# Designing a minibinder against ribosomal protein uL24

The target, large ribosomal subunit protein uL24 from an unclassified Candidatus Sumerlaeota: MASRIRKGDLVYVASGDDKGVTGRVLTVLPREGKAIVEKVNMVTKHRRARGRGQVGGMVTQEAPIHLSKLALVDPKTSQPVRIRWEIRPDGTKARLSKKSGATI

The starting binder, a helical protein of 89 residues: QSLKLSLKEIKFIARNQFRQYVENYGEDGDILSLDAKKAFDEFLNFEFDKEDMPDYYELFKKNRKELIKLVAELKKELKKEREEKKKNQ

Co-folded model of the target and the binder:
Amino acid sequence: MASRIRKGDLVYVASGDDKGVTGRVLTVLPREGKAIVEKVNMVTKHRRARGRGQVGGMVTQEAPIHLSKLALVDPKTSQPVRIRWEIRPDGTKARLSKKSGATI
Amino acid sequence: QSLKLSLKEIKFIARNQFRQYVENYGEDGDILSLDAKKAFDEFLNFEFDKEDMPDYYELFKKNRKELIKLVAELKKELKKEREEKKKNQ
């Protein structure tokens, strides 16, 4: 389980049914080791109509996808990148591109 | 390969990275509602997991008792900050 992916990141799906898709991370579920990524892992669900004016029936939404299937996109190259971690002087983890050494 | 960090340095890293962890994931996971022990264990396993950061994992695990106390303090602090944000909206 890796913490390389944060809310708001641009990610690339490296494996699975959605391989090759790029999307923005909407939510990270750290306990499950998963994320919800825009337009990735779309599933159809039946929703109950709960209030007046709400449409029940079939809707599509992003289902959680394992973080292991995601790769961070390097902003310089616009391509998937492998990262390494460093602890900054301020005590937080920094993500650095293995290729360029740049902070992401 | 073992890291040599003082307890002060370990607490500094844990404090600052836990705040970032809550900022990044807190609302969706309701991390601040967990007891301090569980919140620390989830933080440790996600941010400093054994496979990717084994030296930090073992170091944090060794100091678990002190770091749980720190997390308890941080949880109170961060809940207060969250309540202040609500009042200003």

The site includes the target's N-terminal residues through Lys7, a stretch from Leu26 to Arg31, and two strands joined by a turn, from Trp85 to Lys93. The binder meets it with helix 1, helix 2, their adjoining loops and a little of helix 3. All structures and effects described here come from computer prediction, not experiment.

Each design is compared with the baseline, the best binder so far. Substitutions are always in the binder.

## Helix 1 and the loop after helix 2

Due to Tyr25→Leu, Phe48→Gln and Met53→Phe, the predicted interaction is reinforced. Leu25 gives up the tyrosine's hydrogen bond to the backbone of target Ile5 but still rests on Val28 and Pro30, a nonpolar patch suited to leucine. Gln48 only grazes target Lys93, which the phenylalanine lay against. Phe53 keeps the methionine's contacts with target Trp85 and Lys93 and adds Ile87. The broader packing may help, although the three effects cannot be separated. This design becomes the baseline.

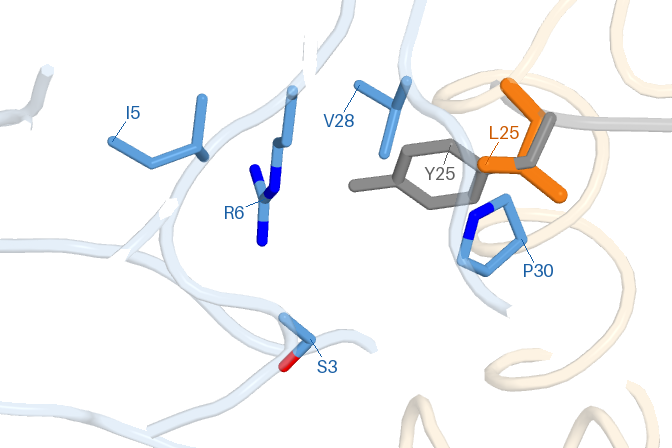
Tyr25→Leu beside target Ile5, Val28 and Pro30, with the old side chain gray, the new one orange and target residues blue. These views use one predicted model apiece and draw its polar contacts as dashes; the discussion ignores those that don't recur across predictions.

If the binder takes on Gln17→Asn and Leu25→Ile, its modelled engagement is severely impaired, and no reliable complex emerges. Gln17 donates a hydrogen bond to the backbone of target Gly91, which the shorter asparagine may miss. Isoleucine branches next to the backbone and may fit Val28 and Pro30 less well than leucine. The baseline stays.

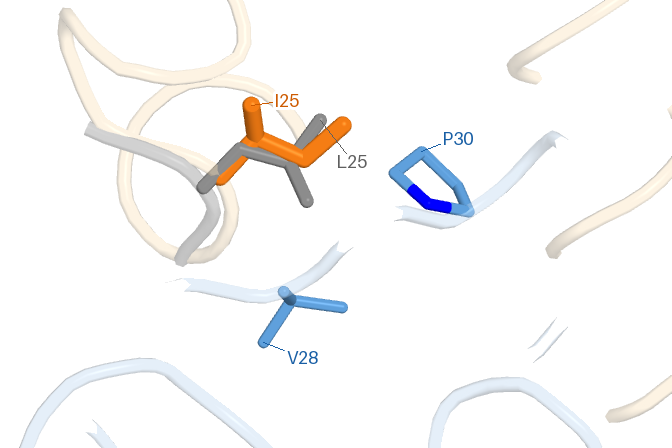
Leu25→Ile near target Val28 and Pro30, overlaid on the baseline pose.

Per the model, Asn24→Glu with Gln48→Phe greatly impairs recognition, leaving the binder's position uncertain. Asn24 lies against target Arg6 and pairs backbone to backbone with Lys7. Glutamate might seem a natural partner for these basic residues, but local shape could matter more than charge. Restoring the starting phenylalanine at 48 may also contribute. Neither is kept.

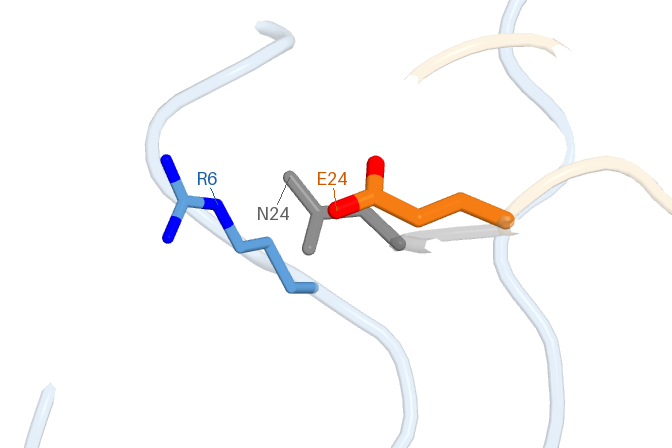
Asn24→Glu beside target Arg6.

For Ile13→Glu with Phe46→Leu, the prediction is that binding worsens sharply, with no dependable pose. Ile13 covers target Gly91, so glutamate would put a charge against the turn, close to acidic Asp90. Phe46 sits on target Ala2 and Pro30, where leucine offers less surface than a flat ring. The pair is dropped.

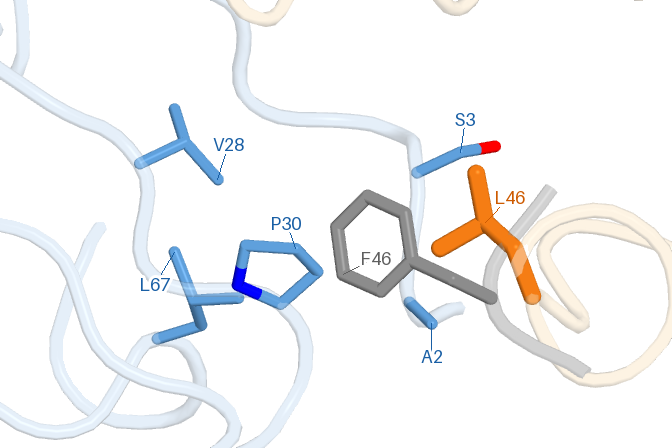
Phe46→Leu near target Ala2 and Pro30, placed on the baseline pose.

From what the model says, Gln17→Glu with Tyr21→Phe greatly diminishes binding, and the docking becomes unreliable. Glutamate has glutamine's shape but cannot donate a hydrogen bond to the backbone of target Gly91. Tyr21 merely brushes target Pro30, so the contacts say little about losing its hydroxyl. The baseline is unchanged.

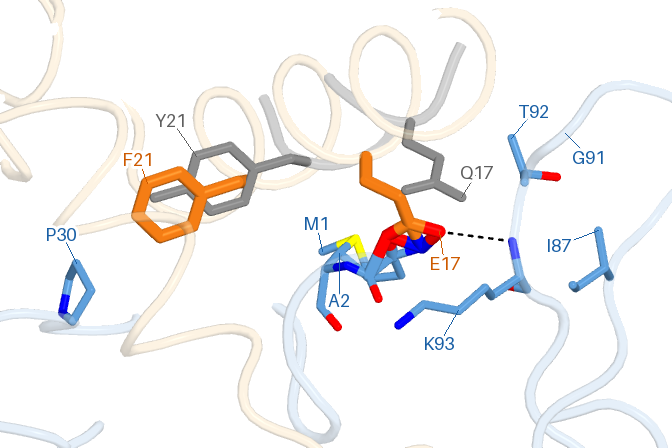
Gln17→Glu and Tyr21→Phe, with target Pro30, Gly91 and Lys93 among the residues drawn.

Due to Gln17→Ser and Lys38→Glu, the computed interaction is reinforced. Serine hardly reaches target Gly91, so the glutamine's hydrogen bond proves dispensable. Perhaps a small side chain fits here more easily than asparagine or glutamate. Residue 38 has no steady target contact in either form, though it starts out near Arg31 and an acid may suit that neighborhood. Elsewhere, binder Gln48 gains a hydrogen bond to target Lys93 and Asp49 gains one to the Ala2 backbone, while Asp52 stops packing on Trp85. Both substitutions enter the baseline.

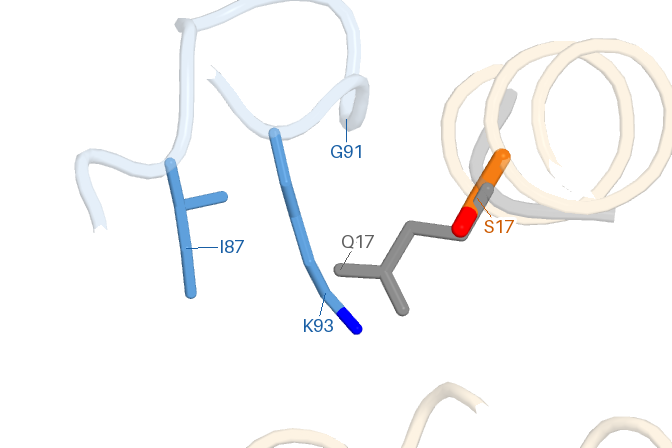
Gln17→Ser beside target Ile87, Gly91 and Lys93.

## Contacts around the target's strands and turn

With Phe12→Met and Phe53→Asp, predicted engagement is severely impaired, and the model cannot place the binder with confidence. Phe12 leans on target Asp90, while Phe53 nestles among Ala2, Trp85, Ile87 and Lys93. A small, charged aspartate would leave that largely nonpolar surface uncovered, a plausible cause, though the other ring is lost too. Both phenylalanines stay.

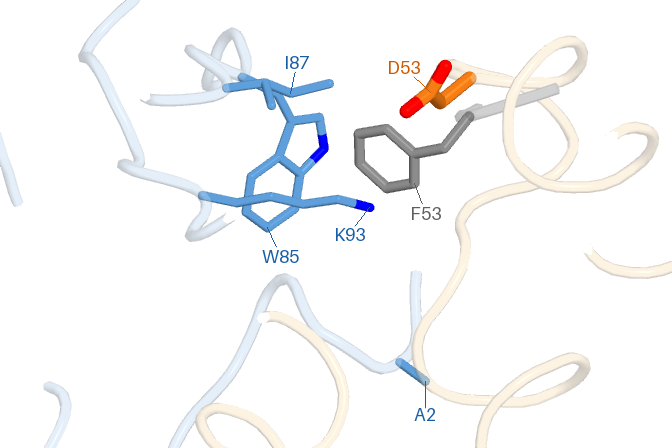
Phe53→Asp among target Ala2, Trp85, Ile87 and Lys93.

Per the model, combining Asn16→Leu, Asp28→His and Tyr56→Ile greatly impairs recognition, giving no trustworthy complex. Leucine cannot reproduce the hydrogen bond from Asn16 to the backbone of target Asp90. The other substitutions alter the residues resting on target Thr27 and Ile87, respectively, so the loss has several possible sources. None carries forward.

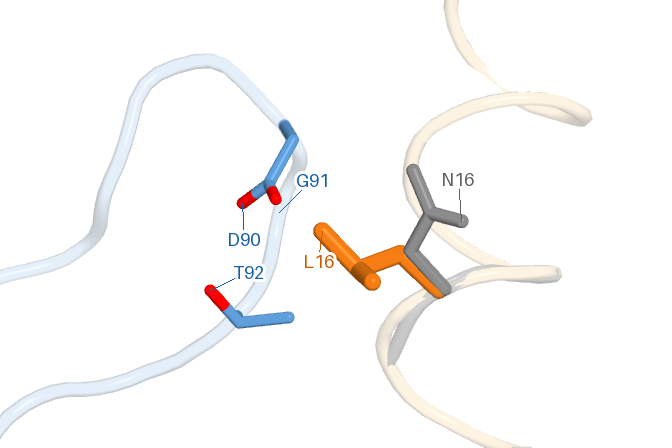
Asn16→Leu near target Asp90, Gly91 and Thr92, overlaid on the baseline pose.

For Asn16→Gln, Asn24→Val and Gln48→Lys, modelled binding worsens sharply, again without a settled pose. Glutamine keeps the amide at 16 but may overshoot the backbone of target Asp90. Valine puts a branched, nonpolar group where Asn24 meets target Arg6. Lysine replaces a hydrogen bond partner of target Lys93 with a like charge. The baseline holds.

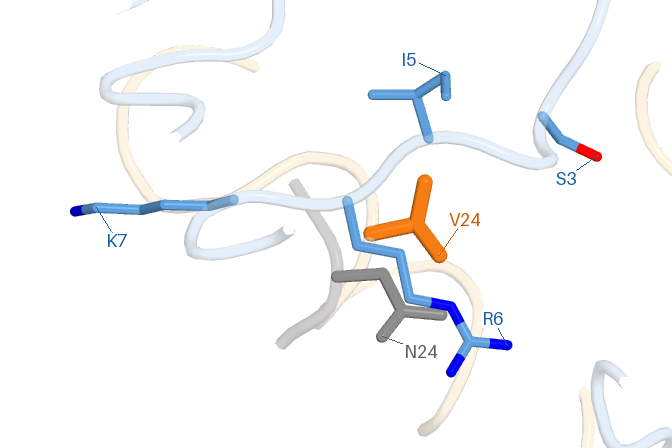
Asn24→Val beside target Ser3, Ile5, Arg6 and Lys7.

From what the model says, Glu23→Gln, Leu25→Ile and Asp52→Lys together greatly diminish binding, and no clear pose remains. Glu23 and Asp52 make only glancing contacts, with target Lys7 and the N-terminal region, but both substitutions remove negative charge near positive groups. Leu25 now also pairs its backbone with target Val28. Isoleucine's second appearance in a large loss suggests that its branching disturbs this fit. All three are set aside.

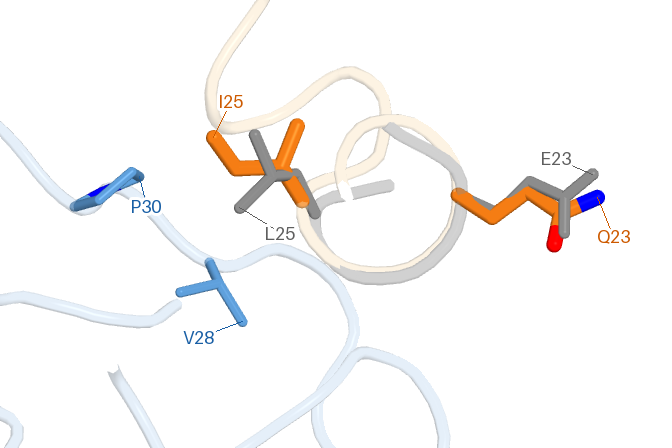
Leu25→Ile and Glu23→Gln on the baseline pose, with target Val28 and Pro30.

Due to Ile13→Asn and Gln20→Leu, the predicted interaction is badly undermined, with no convincing arrangement. Asparagine, like glutamate earlier, puts a polar group where Ile13 covers target Gly91. Gln20 lies along target Thr92 and hydrogen-bonds to the Lys93 backbone, which leucine's side chain cannot do. The baseline keeps both residues.

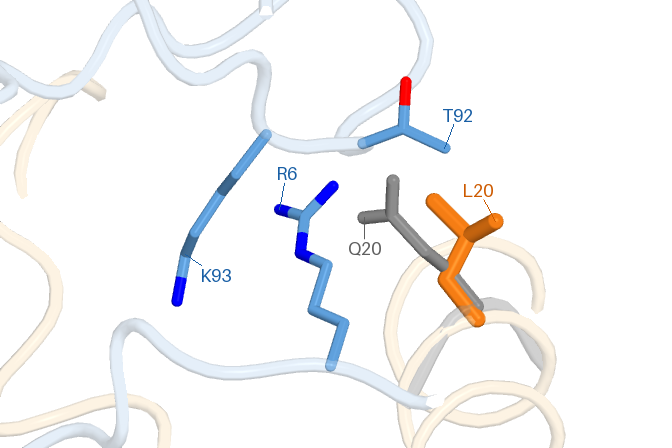
Gln20→Leu near target Arg6, Thr92 and Lys93, placed on the baseline pose.

## Around the target's basic residues

If the binder takes on Glu42→Asn and Glu47→Val, its engagement is expected to be severely impaired, and the pose is no longer reliable. Glu42 lies against target Arg31, while Glu47 forms a salt bridge and a backbone hydrogen bond with Lys93. Removing both acids probably weakens the electrostatic match to these basic residues. Neither substitution is adopted.

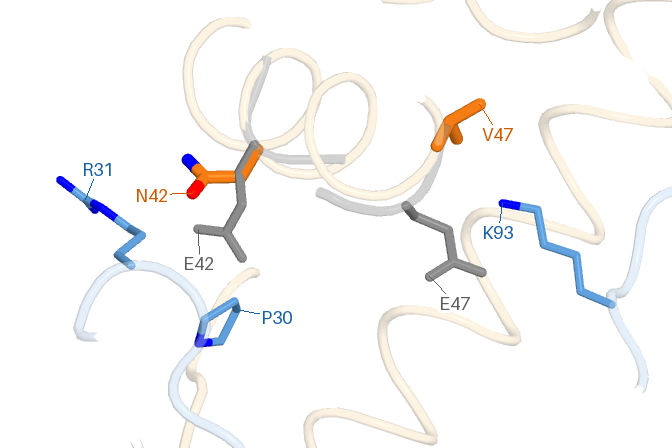
Glu42→Asn and Glu47→Val near target Pro30, Arg31 and Lys93, overlaid on the baseline pose.

Per the model, Asn24→Tyr with Glu51→Val greatly impairs recognition, leaving the complex ill defined. Glu51 only skims target Met1, whereas Asn24 sits closely against Arg6 and Lys7. A bulky ring might disturb that backbone pairing, although the lost charge could also matter. The baseline remains.

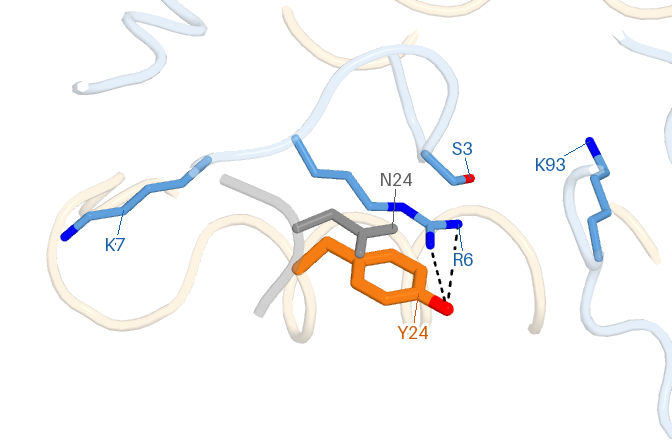
Asn24→Tyr beside target Ser3, Arg6, Lys7 and Lys93.

## The rim and the ends of the binding face

For Ser33→Lys, in the loop after helix 1, with Leu78→Ile, in helix 3, the prediction is that binding improves. Neither position touches the target steadily before or after, so the contacts do not explain the gain. Both join the baseline.

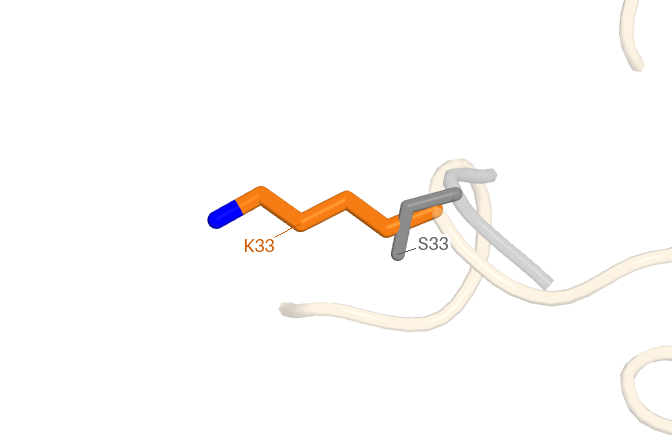
Ser33→Lys, with no target residue close enough to draw.

From what the model says, Ile13→Val with Gly29→Ser likely enhances binding. Valine keeps the contact with target Gly91 and adds Asp90. Unlike glutamate and asparagine, it preserves the nonpolar character of position 13, and its smaller size may let the turn sit closer. Ser29, like the glycine, only grazes target Thr27 and Val28. This pair makes the new baseline.

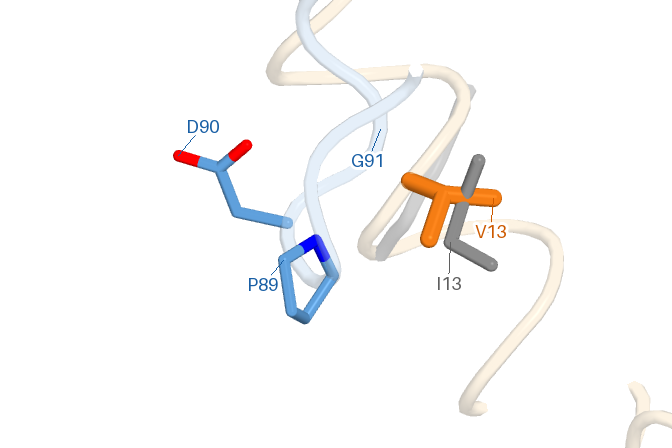
Ile13→Val beside target Pro89, Asp90 and Gly91.

Due to Leu25→Met and Glu27→Ala, the computed interaction is undermined. Methionine retains the backbone pairing with target Val28 and the packing on Val28 and Pro30, and residue 27 still just brushes Lys7. The contacts offer no clear explanation, though greater flexibility at 25 or the loss of an acid near the lysine could contribute. Neither is kept.

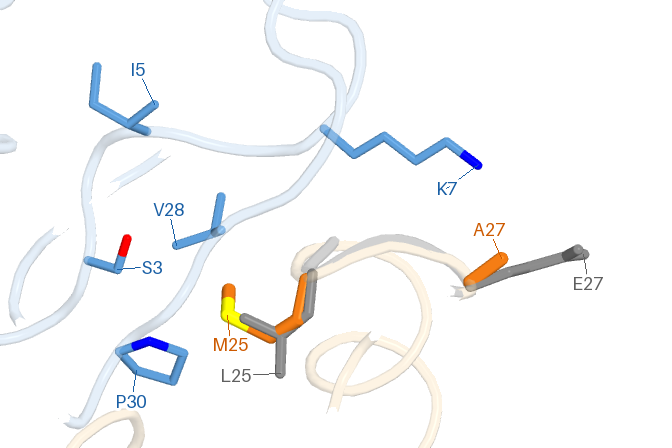
Leu25→Met and Glu27→Ala near target Lys7, Val28 and Pro30.

With Phe12→Val, Leu34→Tyr and Phe53→Tyr, modelled engagement is severely impaired. Val12 scarcely reaches target Asp90, and binder Val13 loses that contact too. Tyr34 rests on target Arg31 as leucine did, but binder Asp30 loses its salt bridge to that arginine and Glu42 its packing. Tyr53 gains a hydrogen bond to the backbone of target Trp85 and keeps Trp85 and Ile87, yet leaves Ala2 and Lys93. The new bond apparently cannot offset these scattered losses, and the baseline stands.

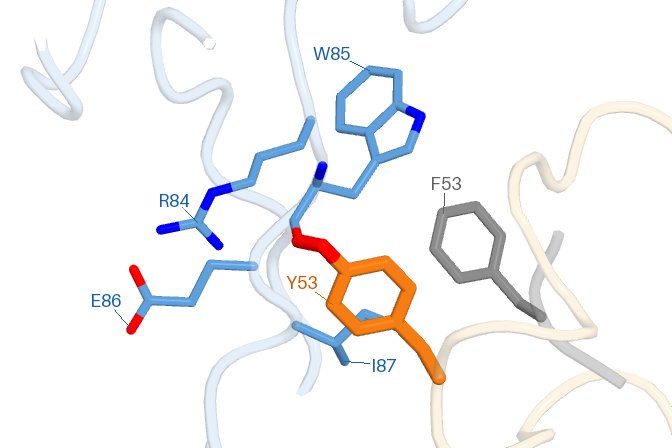
Phe53→Tyr near target Trp85 and Ile87, with the baseline binder overlaid on the new pose.

Per the model, Asn24→Trp, Asp28→His and Asp52→Ile together greatly impair recognition. Trp24 keeps the contacts with target Arg6 and Lys7 and also reaches Trp85 and Lys93, while residue 28 still skims Thr27. Ile52 lies on target Trp85, abandoning the aspartate's packing on Met1 and Ala2 and its hydrogen bond to the Ala2 backbone. Binder Gln48 also loses its bond to Lys93, and Val13 and Phe46 lose packing contacts. Added bulk seems a poor exchange for these interactions, and the design is set aside.

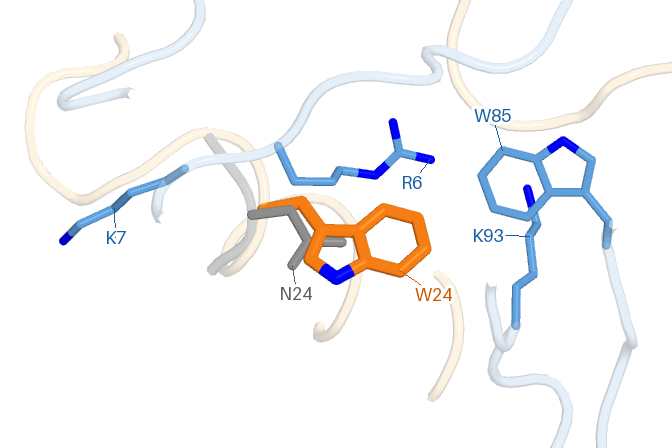
Asn24→Trp among target Arg6, Lys7, Trp85 and Lys93.

## What the target wants from a binder

The best design carries Ile13→Val, Gln17→Ser, Tyr25→Leu, Gly29→Ser, Ser33→Lys, Lys38→Glu, Phe48→Gln, Met53→Phe and Leu78→Ile. It is predicted to bind far better than the starting binder, with a confidently modelled interface.

Its sequence: QSLKLSLKEIKFVARNSFRQYVENLGEDSDILKLDAKEAFDEFLNFEQDKEDFPDYYELFKKNRKELIKLVAELKKEIKKEREEKKKNQ

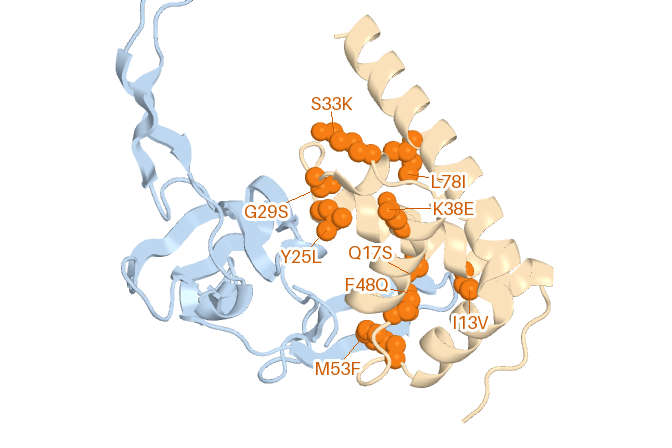
The final complex, with the target pale blue, the binder pale orange and side chains that differ from the start as orange spheres.

Because the substitutions come in groups, preferences at single positions are inferences. Along the target's Asp90–Lys93 stretch, the predictions favor Phe12 and a small nonpolar residue at 13 for packing, the amides of Asn16 and Gln20 for hydrogen bonds to the backbone, and a small serine at 17. Compact Asn24 suits target Arg6 and Lys7.

On the nonpolar patches, the predictions favor Leu25 over target Val28 and Pro30, Phe46 against Pro30, and Phe53 with Tyr56 around Trp85 and Ile87. Around the positive groups they favor acidic or polar partners: binder Asp30 and Glu42 for Arg31, Glu47 and Gln48 for Lys93, and Asp49 and Asp52 for the N-terminus.

The predictions argue against polar residues at 13, replacing Asn16 or Asn24, isoleucine at 25, aspartate or tyrosine at 53, and stripping acids from the face that meets this basic site.